Scientist: The target is a VRR-NUC domain-containing protein from Alphaproteobacteria: MADDLPEALKGGAKPKKVHTVSPAASEHQIQCAVARFLDLALDGVPNCIWWAVPNGGFRDVRTASKLKAEGVKPGVSDIMILWGGRLICIELKTAKGRQSPEQKEWADDATMAGAAYYVARSVEQVEEFLSTAGLPLRARTKSAAGRSPTNSK

The starting minibinder is: SDRILRFLESQSKGLSPRAREIFQEAIQIFKNSSEEEIEKNREEFEEKFRALMSEALKADKNGPDALRTLALFYALAALMFGGSGFRLSPRQ

All structures and binding effects here are computed, not measured.

In the binder, loop residue P64 grazes target A113, while strand residue L88 has no stable contact. What does P64->V + L88->W do to binding?

Colleague: Decline, and a large one is predicted. The mutant has no reliable bound position, so contacts cannot explain why. The starting design stays.

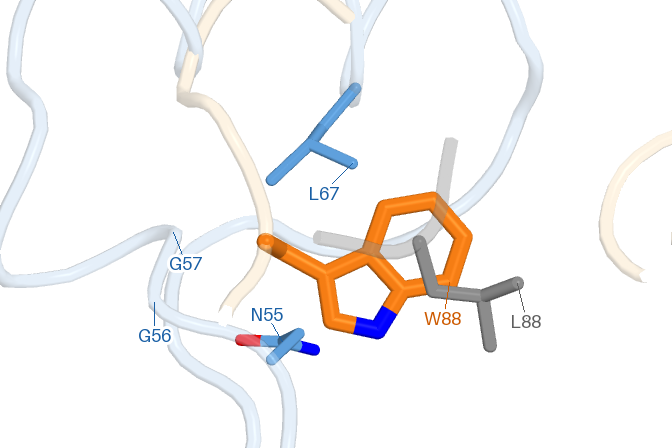
Binder L88->W is overlaid on the earlier pose near target N55, G57 and L67, with the old side chain gray, the new orange and the target blue. Only one of the repeated predictions is pictured each time, with dashes for its possible hydrogen bonds; the text goes by what most predictions agree on, which may be fewer bonds.

Scientist: Binder A77, in helix 5, brushes target P54, and loop G83 has no regular partner. True or false: A77->E + G83->M changes binding very little.

Colleague: True, as modelled. E77 forms a salt bridge with target R59, and M83 meets target P54 and F58, but these additions bring no clear benefit. Neither is kept.

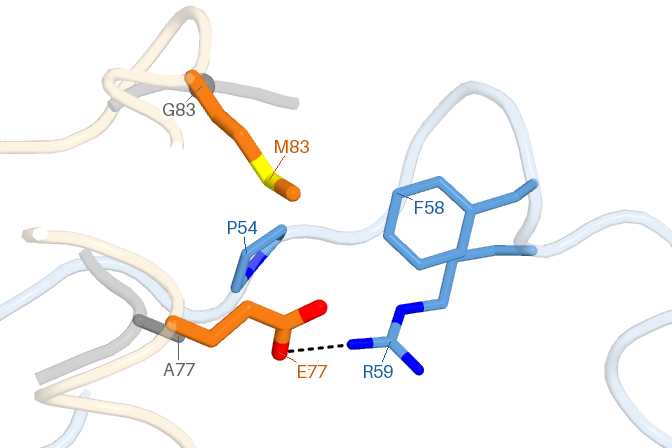
Binder A77->E + G83->M is shown with target P54, F58 and R59.

Scientist: Binder A75, in helix 5, rests against target W51, while strand residues R87 and L88 lack lasting contacts. Would A75->R + R87->L + L88->Q be an upgrade?

Colleague: No, more of a wash in the prediction. The binder sits differently, with R75 pairing with target D108 and Q88 hydrogen-bonding to target R121. Arginine may be too large for alanine's place. The starting design stands.

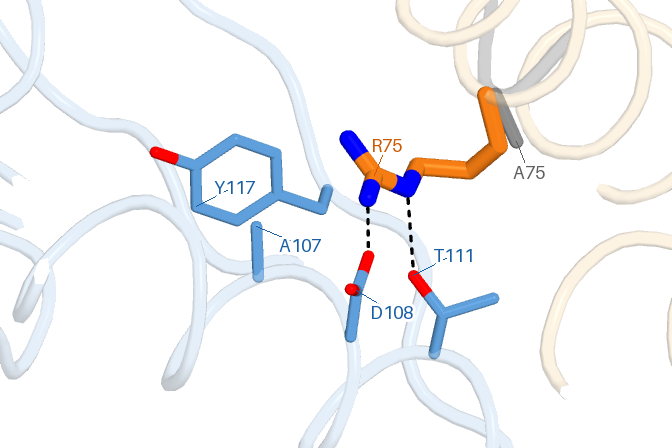
Binder A75->R appears with target A107, D108, T111 and Y117, the old binder overlaid on the new pose.

Scientist: Binder L70, in helix 5, touches target W106, and strand residues F86 and R87 hold nothing steadily. Does L70->I + F86->I + R87->K sacrifice binding strength?

Colleague: No, predicted strength improves. I70 retains target W106, and I86 lies against target I49 and W51. K87 touches target D39 and makes a backbone hydrogen bond with target W50. Pairing the two proteins' strands probably helps, though no single change can be credited. This becomes the best design so far.

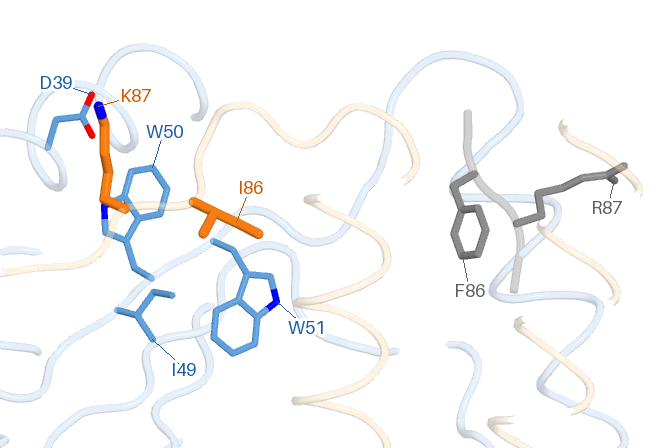
Binder F86->I + R87->K appears with target D39, I49, W50 and W51, the old binder overlaid on the new pose.

Scientist: Binder Q11, in helix 1, contacts target L82, and E39, in helix 3, has no regular partner. R50, in helix 4, touches target K66 and L67 and salt-bridges target E70. Rate Q11->R + E39->A + R50->E as positive, negative or null for affinity.

Colleague: Strongly negative, by prediction, with no dependable pose. Reversing the charge facing target E70 could turn attraction into repulsion, though the other changes may contribute. All are dropped.

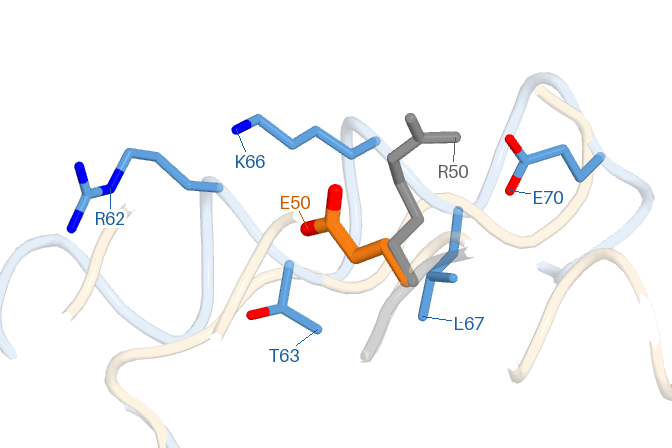
Binder R50->E is overlaid on the earlier pose near target K66, L67 and E70.

Scientist: Binder L67, in helix 5, sits against target W106, A110 and A113, with Q11 and E39 as before. What verdict describes Q11->T + E39->D + L67->Y?

Colleague: Decline, computed to be steep. No convincing complex emerges, and the mutant is discarded. Tyrosine's rigid ring may not fit where leucine does, or losing Q11 may matter.

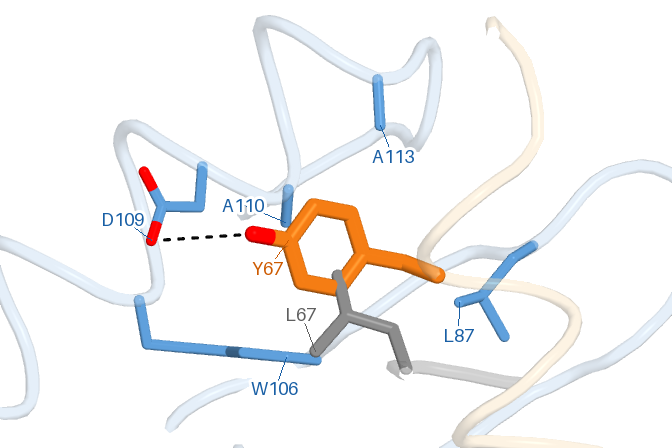
Binder L67->Y is shown with target L87, W106, A110 and A113.

Scientist: Binder E47, in helix 4, skims target K66, and I70 leans on target W106. True or false: E47->K + I70->P makes little difference.

Colleague: False; predicted binding deteriorates sharply, leaving no trustworthy pose. Proline lacks a backbone NH and may disrupt helix 5, while lysine could repel target K66. Neither carries forward.

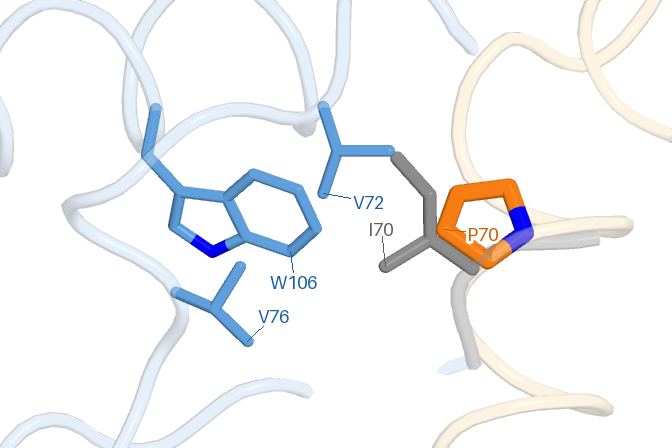
Binder I70->P is overlaid on the earlier pose near target V72, V76 and W106.

Scientist: Binder R42, in helix 4, has no persistent contact, and loop R91 just reaches target N47. Suppose someone swaps in R42->Q + R91->Q. Is that an upgrade?

Colleague: No, the expected result is a wash. Neither glutamine engages the target, and binder A78 loses its packing against target W51 and P54. The arginines seem to contribute little here, but they stay.

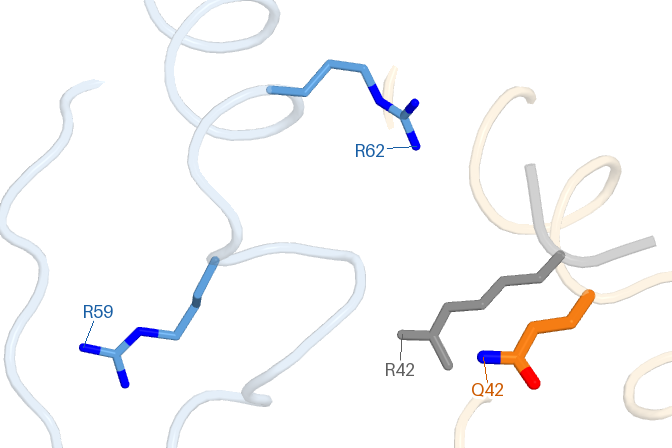
Binder R42->Q is shown with target R59 and R62.

Scientist: Binder A51, in helix 4, has no stable partner. L67 touches target W106, A110 and A113, and I86 touches target I49 and W51. Does A51->P + L67->M + I86->V sacrifice strength?

Colleague: No, modelled strength improves greatly. M67 lies across target R86, L87, A113, G114 and A115, V86 keeps the same partners, and P51 makes no lasting contact. Binder I70, A71 and Y74 gain target L87, L82 and W51, respectively. Flexible methionine may help helix 5 settle, although its effect is not isolated. All three join the best design so far.

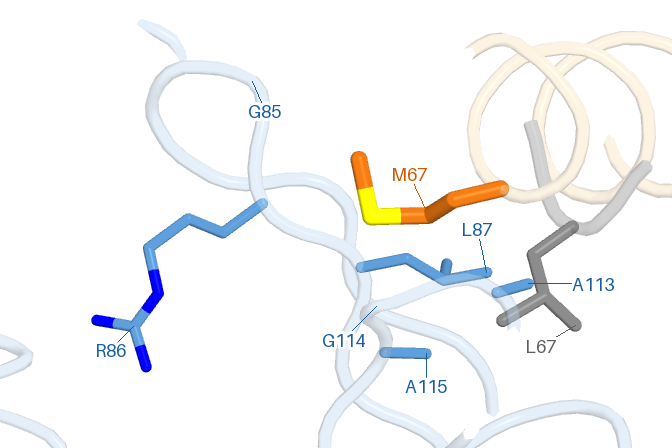
Binder L67->M appears with target R86, L87 and A113 to A115, the old binder overlaid on the new pose.

Scientist: In binder helix 5, L72 grazes target L82, and Y74 nestles among target W51, V53, V76, M80 and W106. Terminal Q92 brushes target P46 and N47. How does L72->F + Y74->F + Q92->T rate for affinity?

Colleague: Very negative, the prediction says. The binder shifts, F72 presses on target L82, and T92 sits free. F74 leaves target W51, M80 and W106 for a patch including target P54 and V72. The missing hydroxyl or added bulk at 72 may unseat the helix. None is retained.

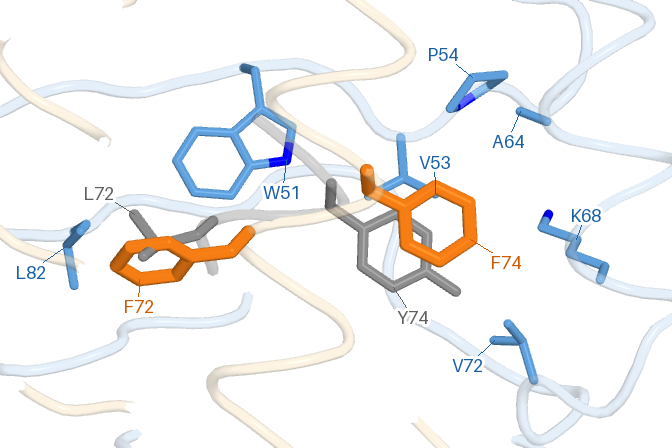
Binder Y74->F + L72->F is shown with target W51, V53, P54, V72 and L82.

Scientist: Binder Q11 now only skims target L82, while loop S89 hydrogen-bonds to the target backbone at V45 and C48. Give a verdict on Q11->P + S89->T.

Colleague: Decline, predicted to be severe. In a shifted pose, P11 contacts target L82, and T89 bonds to target V45 and N47 but loses C48. Proline may distort helix 1, and branched threonine may upset strand pairing. Both are dropped.

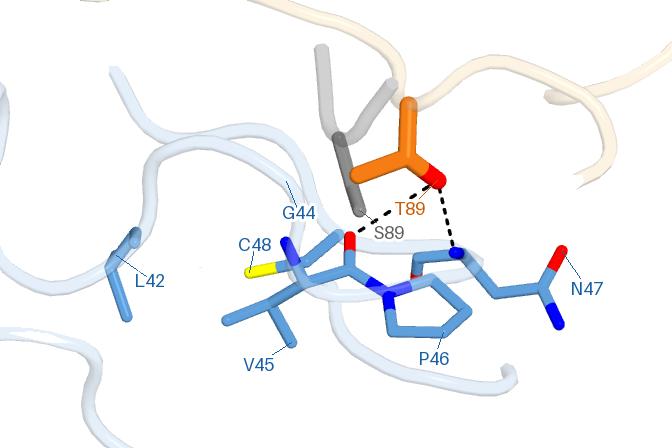
Binder S89->T is shown with target V45, P46, N47 and C48.

Scientist: Binder M67 covers the patch around target L87 and A113, and V86 meets target I49 and W51. K87 salt-bridges target D39 and pairs with target W50. True or false: M67->I + V86->L + K87->R changes binding very little.

Colleague: True, as computed, though the pose moves. I67 reaches target W106, D109, A110 and A113. R87 makes only glancing contacts, but L86 takes over the backbone bond to target W50, perhaps compensating. The best design so far is unchanged.

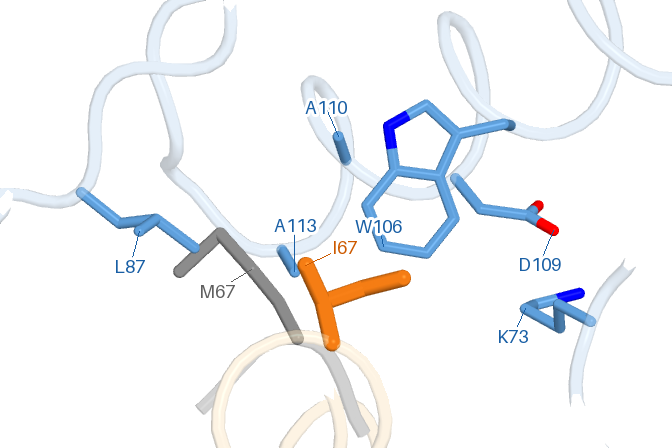
Binder M67->I appears with target W106, D109, A110 and A113, the old binder overlaid on the new pose.

Scientist: Flanking the binder's strand, G85 lightly touches target W50, W51 and A52, and P90 rests on target G44. Would G85->N + P90->G be an upgrade?

Colleague: Yes, a predicted upgrade. N85 makes a backbone hydrogen bond with target A52, while G90 only brushes target G44 to N47. Binder S89 switches a hydrogen bond from target V45 to L42. Longer strand pairing, possibly eased by glycine's flexibility, may explain the gain. Both are kept.

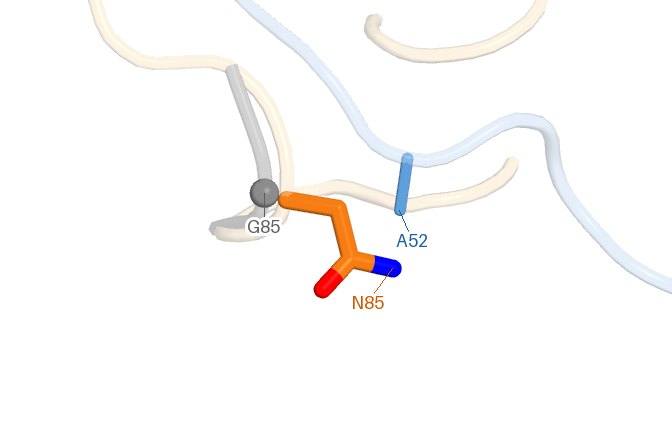
Binder G85->N is shown with target A52.

Scientist: Binder L57, in helix 4, grazes target V72, and F81, in helix 5, lies against target P54 and F58. Does L57->Y + F81->L sacrifice strength?

Colleague: Yes, predicted strength falls. Y57 contacts target G71 and V72, but L81 holds only target P54. Losing the aromatic contact with target F58 may outweigh that gain, and neither change stays.

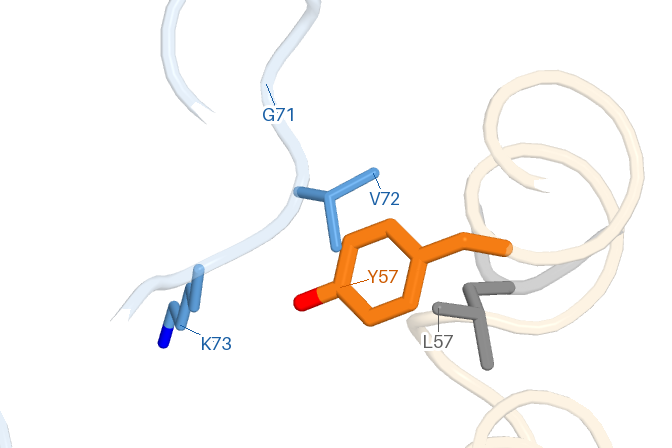
Binder L57->Y is shown with target G71, V72 and K73.

Scientist: With binder L57 still grazing target V72 and N85 bonded to target A52, rate L57->I + N85->E.

Colleague: Negative, by a wide predicted margin. The binder shifts, I57 settles against target V72, and E85 lacks the bond to target A52. Glutamate has the same backbone groups, so its charge or isoleucine's branching may disturb the fit indirectly. The mutant is set aside.

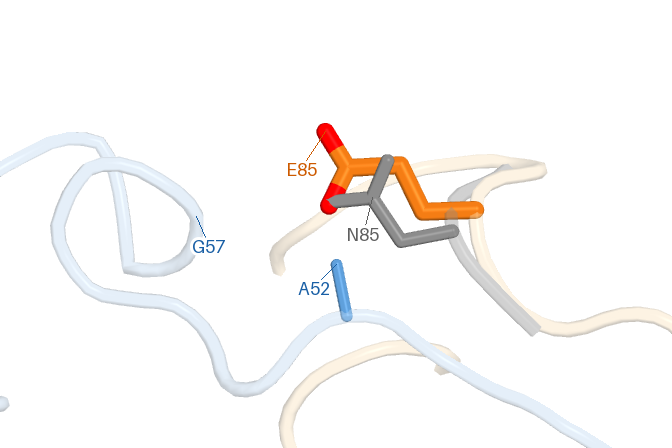
Binder N85->E is shown with target A52 and G57.

Scientist: Which design is best overall?

Colleague: The one carrying A51->P + L67->M + L70->I + G85->N + F86->V + R87->K + P90->G, predicted to bind far better than the start: SDRILRFLESQSKGLSPRAREIFQEAIQIFKNSSEEEIEKNREEFEEKFRPLMSEALKADKNGPDAMRTIALFYALAALMFGGSNVKLSGRQ

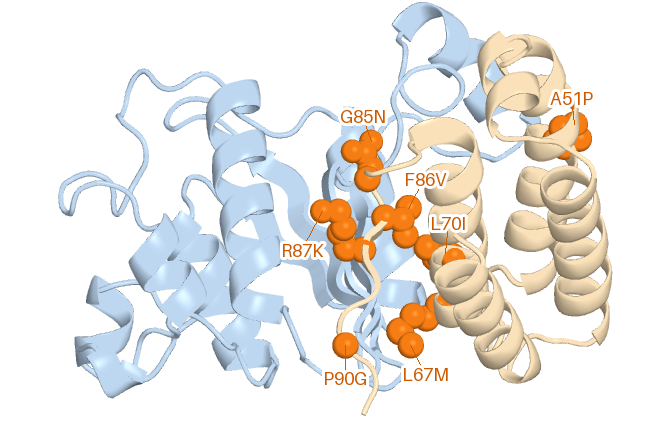
The final complex shows the target in pale blue and the binder in pale orange, with side chains that differ from the start as orange spheres.

Scientist: What does this target want from a binder?

Colleague: The predictions favor a hydrophobic helix beside a paired strand. On the binder's helix, that means nonaromatic hydrophobic residues at 67 and 70 near target L87, alanines at 71, 75 and 78, Y74 between target W51 and W106, and F81 against target F58.

Along the strand, they favor backbone bonds from binder N85, K87 and S89 to target A52, W50 and C48. An aliphatic residue at binder 86 covers target I49 and W51, and K87 complements target D39.

They disfavor proline at binder 11 or 70, glutamate at 50 or 85, aromatic rings at 67 or 72, and replacing Q11, Y74, F81 or S89. Each warning is tentative, because these changes all come in combination with others.